# Binder mutations against a putative transcriptional regulator

The target is a putative transcriptional regulator from Pseudomonadota.

Target sequence: MINYQNLKNFDAAEYLETKEDVLLFLNEAFSSRDTDHIVSAVESVLRSKPVRAMQGSGGNLKNVEQTFGEDRKPTLQTLICIAEALNSQLGLFPTDCTGAIS

Starting binder sequence: SRMLRELLKFVEDVGKEVGNKERKNVIQILARVFKFAPLVNGDPQLKGRKLALIKALADGDQKEAAKQVREFIKLIKRKLN

In silico complex, binder last:
Amino acid sequence: MINYQNLKNFDAAEYLETKEDVLLFLNEAFSSRDTDHIVSAVESVLRSKPVRAMQGSGGNLKNVEQTFGEDRKPTLQTLICIAEALNSQLGLFPTDCTGAIS
Amino acid sequence: SRMLRELLKFVEDVGKEVGNKERKNVIQILARVFKFAPLVNGDPQLKGRKLALIKALADGDQKEAAKQVREFIKLIKRKLN
């Protein structure tokens, strides 16, 4: 039986326990064509255990809030900083319509 | 409505995968849930089913996840009628 303090506050990002989990989550969100979905996924990642640990004292993301926009939303710079902290980089990948056959 | 029919299809597809408790599968389901956020979070009944399903998946409770999928489908179908 799960013992949550408040089911209202259950955040799917709390399931993300490792850097690999975070990368899988973000990459799945990027496959959508919905900007609000992607922004929400980045906000969720910022609340996840591995990324919160990087926001602590001495962490690679301790100043990540300085990258937020005027509305306190994550920006492209926020995402770049997250990727760098995860030893990763942003990339563009062709869809199947660019296939090896051509 | 169109959005409800798309949500139904998504939950039915999730139902096919809830027996697979690999973390990759669960994480991908969780990431896709946000696609329907305006619809689901604006309806307390749909939101409750979303949260119960997410909780069951996060706990690896496949029996509860299957139950929540069935109840989610029933609820969506009632709203479509």

Every structure and outcome described here comes from computation, and none has been measured.

## Contacts along binder helices 2 and 3

What does Arg23His, in helix 2 of the binder, do to the starting design?

The design is predicted to bind worse. Binder Arg23 forms a salt bridge with target Asp21, rests against target Tyr15 and hydrogen-bonds to that tyrosine's backbone. With histidine, the binder cannot be placed reliably on the target. Histidine is shorter and mostly neutral, so it probably lacks both the reach and the charge for this role. The starting design remains the running best.

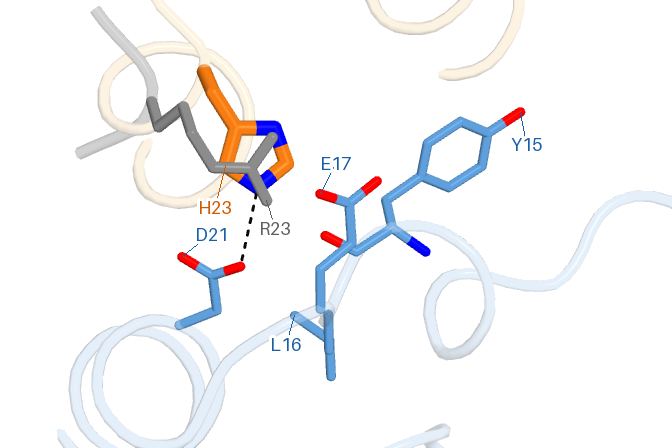
Arg23His beside target Tyr15, Leu16, Glu17 and Asp21, with the old side chain in gray, the new one in orange and target residues in blue. In every panel, a dashed line is a polar contact in that particular model; a bond that most other predictions lack is treated as absent in the text.

How does the binder respond to Leu51Val in helix 3?

Predicted affinity is about the same. Binder Leu51 only grazes target Leu7 and Phe10, both in a loop, and valine does likewise. Shortening a hydrophobic side chain that makes so little contact seems to cost little. The running best keeps its leucine.

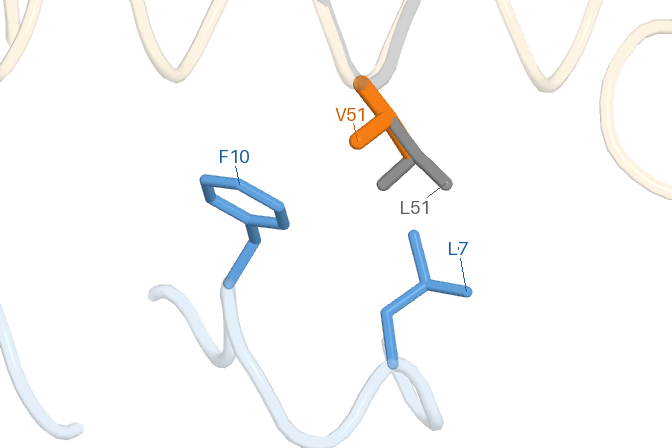
Leu51Val near target Leu7 and Phe10, with the old binder laid onto the new pose.

What follows from reversing a charge in helix 3 with Asp59Lys?

The modelled interface deteriorates. Binder Asp59 has no consistent contact with the target, yet the lysine design yields no trustworthy arrangement of the complex. The contacts do not explain this result, and Asp59 stays.

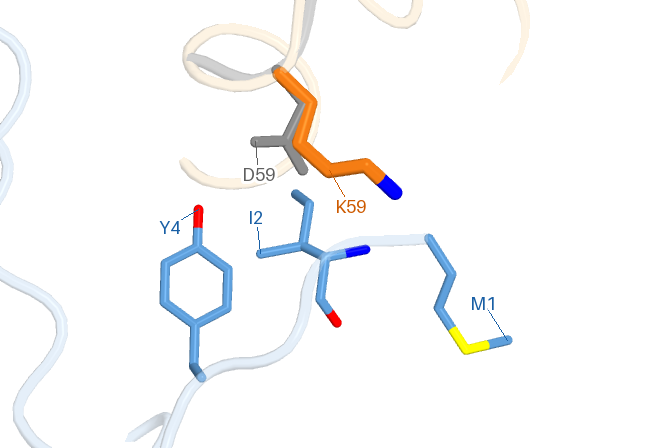
Asp59Lys laid onto the earlier design's pose, with target Met1, Ile2 and Tyr4.

Ala31Met lengthens a small side chain in helix 2. How does this design fare?

Predicted affinity decreases. Binder Ala31 sits against Phe25 and Glu28 on a target helix, and its backbone hydrogen-bonds to target His37. Once methionine is present, the binder's position becomes uncertain. A methyl group lets two helices approach closely, and the longer side chain may hold them apart.

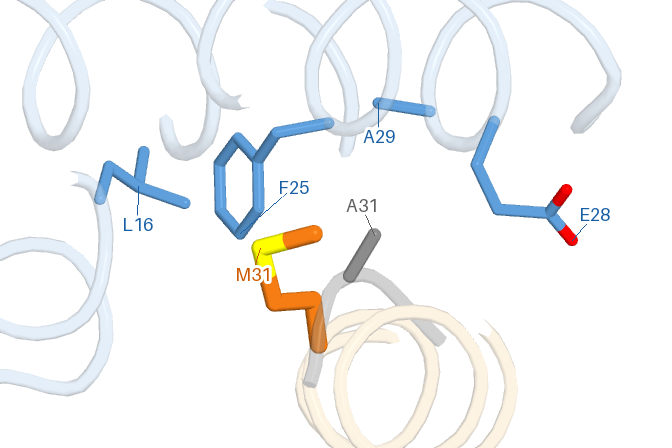
Ala31Met laid onto the earlier design's pose, among target Leu16, Phe25, Glu28 and Ala29.

One position along, what is the effect of Arg32Ile?

This mutation is predicted to be harmful. Binder Arg32 lies against target Glu28 and forms a salt bridge with it. The isoleucine design has no dependable pose to inspect, but a hydrocarbon side chain cannot pair with a carboxylate, so the missing charge is a likely cause.

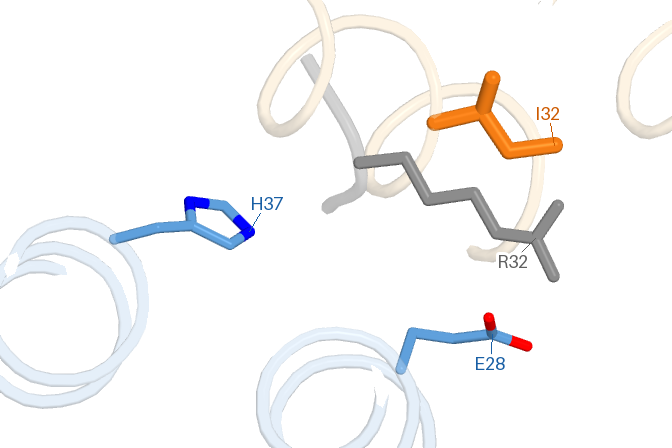
Arg32Ile with target Glu28 and His37.

Does Lys35Asn, further along helix 2, change the prediction?

Yes, the binder is predicted to bind worse. Its Lys35 makes only glancing contact with target Asp34 and His37, and with asparagine the complex is poorly defined. Lysine may offer a loose attraction to the acidic target Asp34 that a short, neutral amide cannot, although such faint contacts are thin evidence.

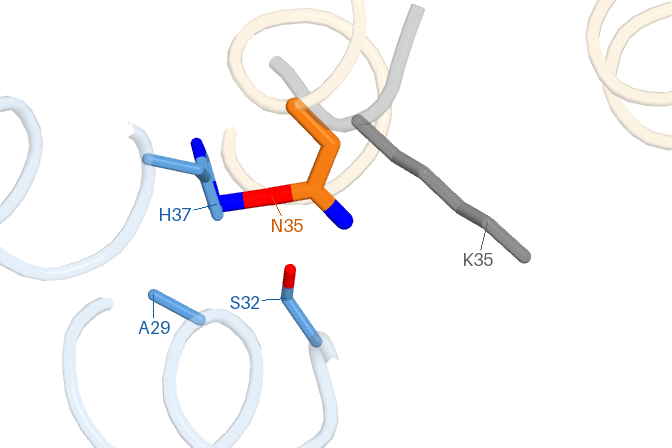
Lys35Asn with target Ala29, Ser32 and His37.

What happens when position 23 receives a small amide, through Arg23Asn?

The modelled interface deteriorates, and no clear binding arrangement emerges. Asparagine can donate hydrogen bonds, but it is much shorter than arginine and cannot form a salt bridge with target Asp21. Together with the histidine design, this suggests that polarity alone is insufficient. The position appears to need a long, positive side chain that reaches both Asp21 and the backbone of target Tyr15.

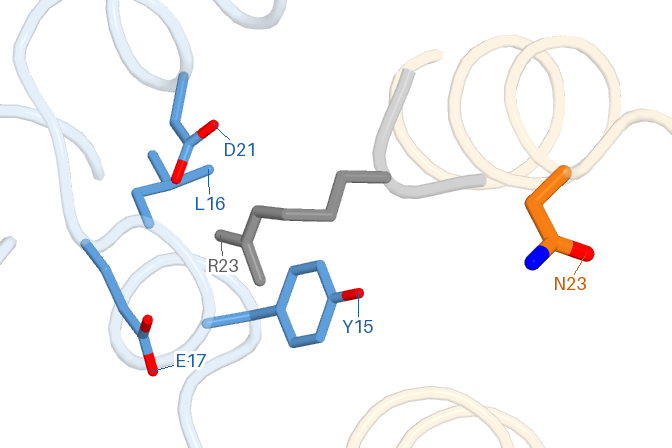
Arg23Asn laid onto the earlier design's pose, beside target Tyr15, Leu16, Glu17 and Asp21.

How does trimming a helix 3 side chain with Lys55Ala turn out?

Predicted affinity decreases. Binder Lys55 leans on target Leu7, a reminder that lysine has a hydrocarbon stem as well as a charged tip. Alanine probably falls short of that leucine, though this design's placement is too uncertain to confirm it.

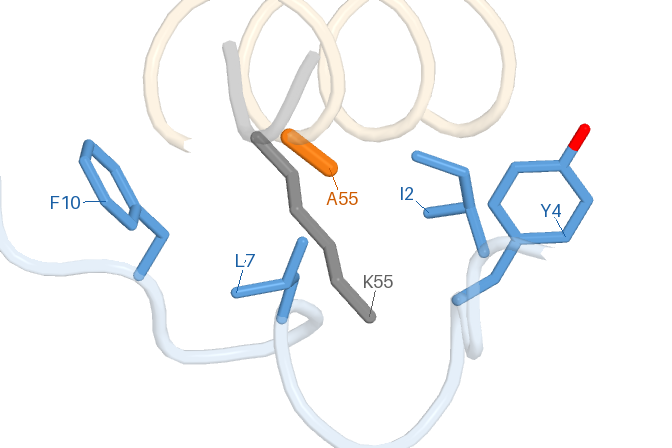
Lys55Ala with target Ile2, Tyr4, Leu7 and Phe10.

## The target-facing side of binder helix 2

What does Leu30Ala do in the middle of helix 2?

It is predicted to be harmful. Binder Leu30 nestles against target Ala12 and Tyr15, where a methyl group and an aromatic ring suit a sizeable hydrophobic partner. The alanine design has no well-defined position on the target. Removing most of the side chain plausibly leaves a gap in the nonpolar centre of the interface.

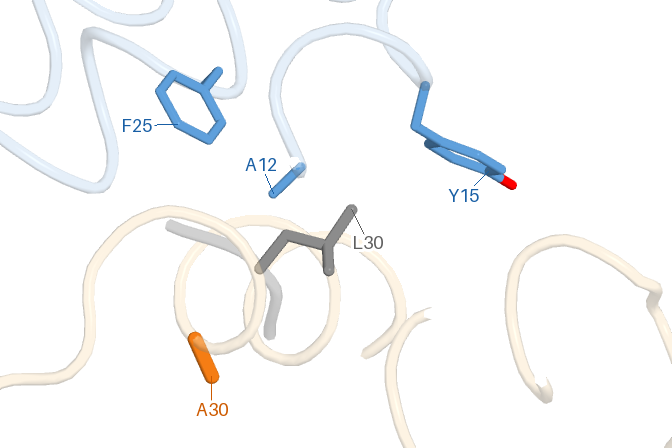
Leu30Ala laid onto the earlier design's pose, with target Ala12, Tyr15 and Phe25.

Lys24Leu exchanges a charged side chain for a hydrophobic one. What is the result?

The design is predicted to bind worse. Binder Lys24 touches target Leu24, so a leucine might look like a natural partner, yet it leaves the complex without a reliable model. Lysine may supply enough nonpolar contact through its flexible stem while its charge complements a target helix that carries Asp21 and Glu28. This is an inference, since no salt bridge is seen for Lys24.

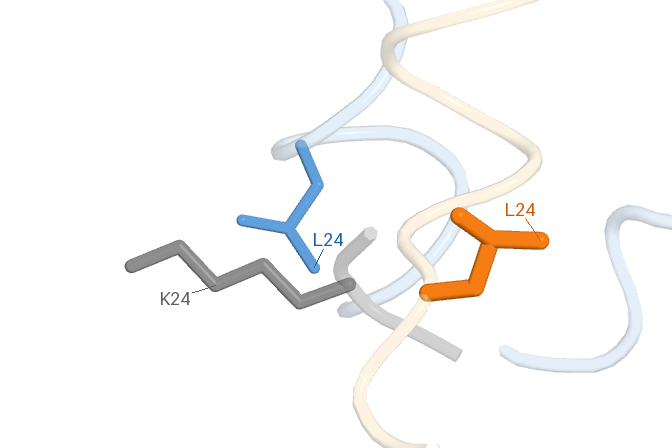
Lys24Leu laid onto the earlier design's pose, next to target Leu24.

How does a long, positive side chain fare at position 31, in Ala31Lys?

The modelled interface deteriorates. Target Glu28 is close enough to suggest a charge pair, but binder Ala31 also fits against target Phe25, and the lysine design cannot be positioned with any certainty. As with methionine, lack of room is a likely cause, perhaps compounded by burying a charge.

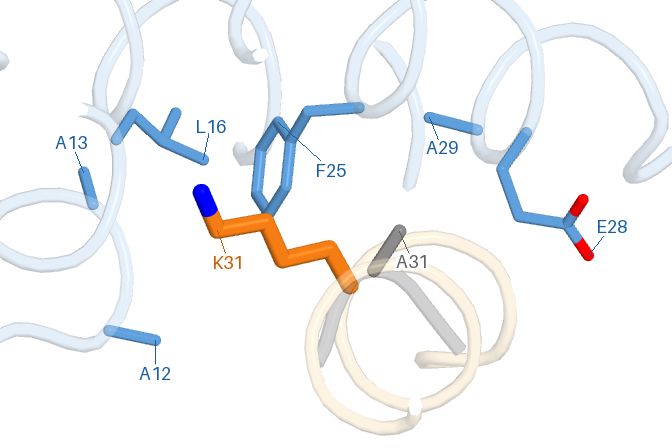
Ala31Lys laid onto the earlier design's pose, among target Ala12, Ala13, Leu16, Phe25, Glu28 and Ala29.

And what of a more modest change at the same position, Ala31Thr?

Predicted affinity decreases here too, again without a dependable structure. Threonine branches close to the backbone, brings a hydroxyl toward the spot beside target Phe25, and favors helices less than alanine does. Methionine, lysine and threonine differ in chemistry but are all larger than alanine, so limited space is the simplest shared explanation. The running best is still the starting design.

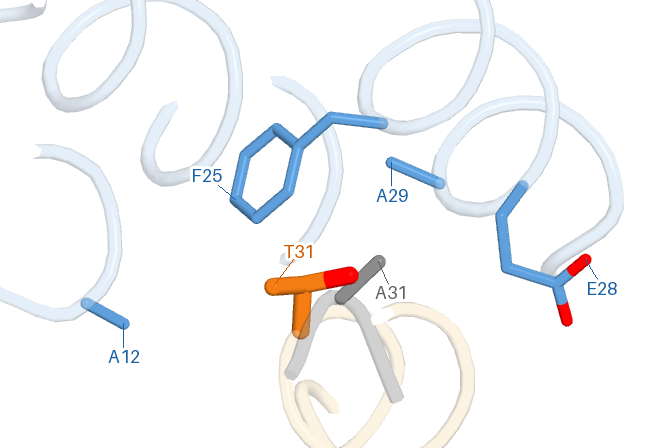
Ala31Thr laid onto the earlier design's pose, with target Ala12, Phe25, Glu28 and Ala29.

## The target's Phe10 loop and neighbouring helices

What comes of Lys50Met, which removes a charge from binder helix 3?

The modelled interface improves greatly. Binder Lys50 has no lasting contact with the target, whereas Met50 settles against target Phe10. Methionine is long and flexible like lysine, but its uncharged, sulfur-containing end is well suited to an aromatic ring.

The contacts also shift elsewhere. Binder Leu30 now reaches target Phe10 and Phe25, and binder Phe34 reaches target Ser40, while binder Arg23, Val26 and Ile27 stop packing against target Tyr15. A more hydrophobic seat for Phe10 probably outweighs those losses. This design becomes the running best, and Met50 is carried forward.

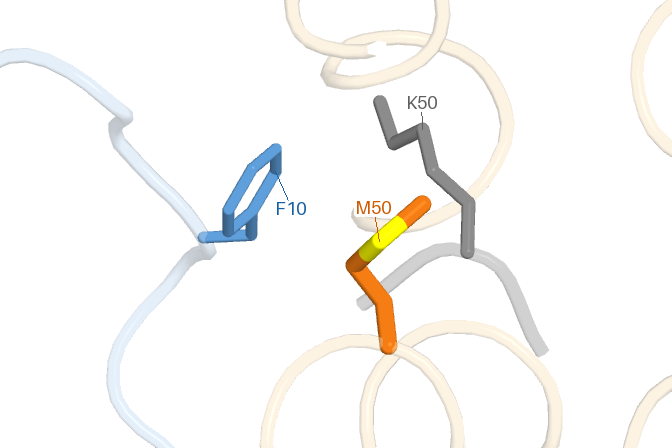
Lys50Met with target Phe10.

With Met50 in place, what does the charge reversal Lys24Glu do in helix 2?

It is predicted to be harmful. Binder Glu24 lies against target Leu24 just as the lysine does, so the difference probably comes from charge. Glutamate brings a negative group toward a target helix already bearing Asp21 and Glu28. Both leucine and glutamate remove the positive charge here and both fare worse, which fits that reading. Lys24 stays.

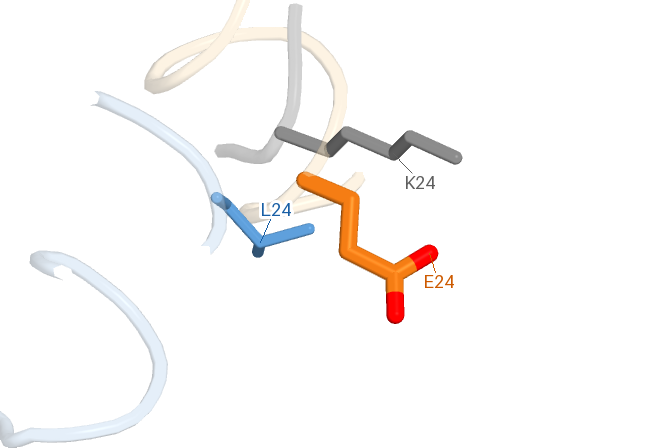
Lys24Glu next to target Leu24.

How does the running best respond to a smaller side chain in helix 2, through Val33Ala?

Predicted affinity increases. Binder Val33 only brushes target Phe10, but the smaller Ala33 packs against it. Binder Ile54 also gains contact with that ring as binder Ala37 loses it, and binder Phe34 picks up target Asp11 and Ser44.

Removing valine's branches may let the ring settle more closely between helices 2 and 3, and alanine's stronger preference for helices could also contribute. The design carrying Val33Ala + Lys50Met becomes the running best.

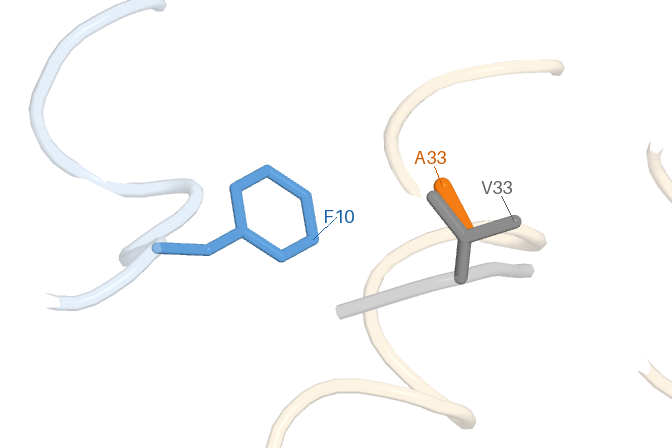
Val33Ala with target Phe10.

What does Arg23His do now that the binder carries Ala33 and Met50?

The design is predicted to bind worse than the running best. This time the new contacts can be examined: binder His23 touches target Asp21 and hydrogen-bonds to it, but arginine's salt bridge and its hydrogen bond to the backbone of target Tyr15 are gone. Elsewhere, binder Arg32 loses its packing against target Glu28, binder Phe34 loses target Asp11 and Ala12, and binder Ala37 regains target Phe10. A hydrogen bond to Asp21 apparently cannot replace arginine's charge and reach, so Arg23 is retained.

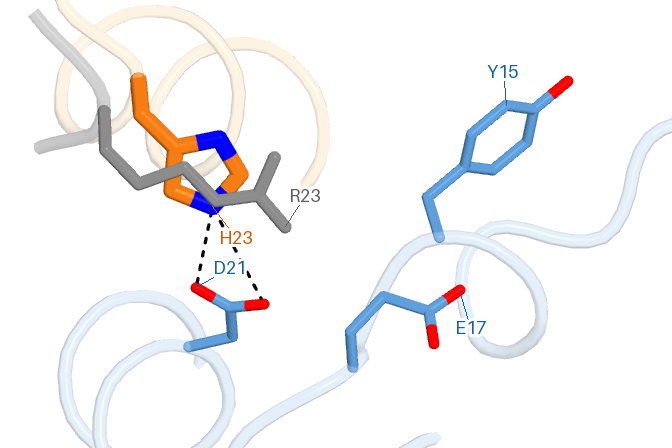
Arg23His beside target Tyr15, Glu17 and Asp21.

Ile54Val removes a single carbon from a helix 3 side chain. What is its effect?

The mutation is predicted to be harmless, with no clear gain. Binder Ile54 contacts target Phe10 and Tyr15, and valine keeps the same partners. Both side chains are hydrophobic and branch next to the backbone, which seems sufficient for these aromatic rings. The running best keeps Ile54.

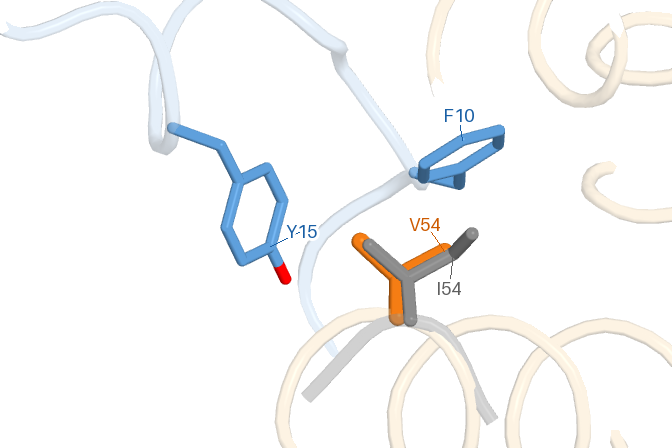
Ile54Val with target Phe10 and Tyr15.

What happens when Gln28Gly removes a helix 2 side chain altogether?

The modelled interface deteriorates. Binder Gln28 lies along target Glu28, which glycine hardly reaches. Binder Phe34 also loses contact with target Asp11 and Ser44, while binder Ala37 gains target Phe10. The lost side-chain contact may be responsible, as may glycine's tendency to loosen a helix, and this design cannot separate the two. Gln28 is kept.

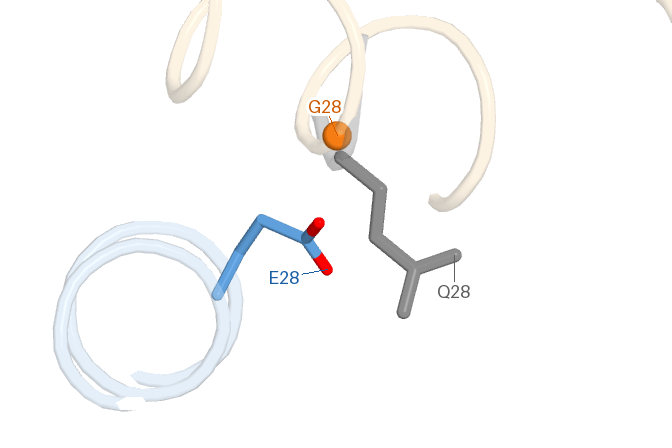
Gln28Gly next to target Glu28.

How does moving a side-chain branch, with Leu51Ile in helix 3, affect the design?

Predicted affinity is essentially unchanged. In the running best, binder Leu51 rests against target Leu7 and Phe10, and isoleucine does the same. Together with the earlier valine design, this suggests that the position tolerates different hydrophobic shapes. The mutation is not carried forward.

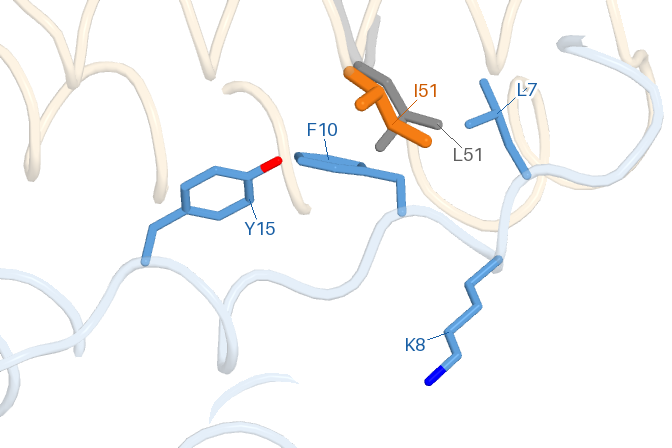
Leu51Ile with target Leu7, Lys8, Phe10 and Tyr15.

## The whole interface

The best design overall is Val33Ala + Lys50Met. It is predicted to bind far better than the starting design, and its interface is modelled with confidence.

Final binder sequence: SRMLRELLKFVEDVGKEVGNKERKNVIQILARAFKFAPLVNGDPQLKGRMLALIKALADGDQKEAAKQVREFIKLIKRKLN

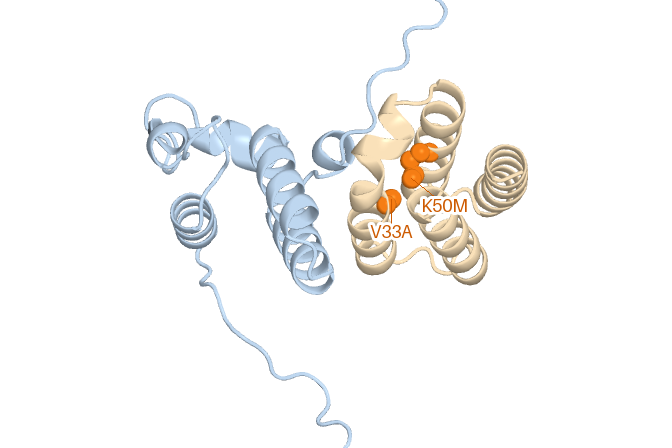
The whole final complex, with the target in pale blue, the binder in pale orange and the side chains changed by Val33Ala + Lys50Met as orange spheres.

The predictions favor a binder that gives target Phe10 a close, largely hydrophobic seat. Binder Leu30, Ala33, Val40, Met50, Leu51 and Ile54 surround the ring, with methionine preferred to lysine at position 50 and alanine to valine at position 33. Positions 51 and 54 accept the similar hydrophobic residues tried. Binder Asn41 and Lys47 hydrogen-bond to the same target loop, although no mutation tests their contribution.

Against the target's helices, the predictions favor a substantial hydrophobic side chain at binder position 30 and a very small one, alanine, at position 31. Binder Ile27 and Phe34, also untested, pack broadly on either side. Around this core, the acidic target surface is best matched by binder Arg23 at target Asp21 and binder Arg32 at target Glu28, with Lys24 and Gln28 retained on the binder.

The predictions disfavor enlarging binder Ala31, trimming Leu30, placing glycine at position 28 or removing the positive charge at positions 23, 24 and 32. They also favor keeping binder Lys35, Lys55 and Asp59, though each is tested by just one mutation in the starting design and the reasons are less clear.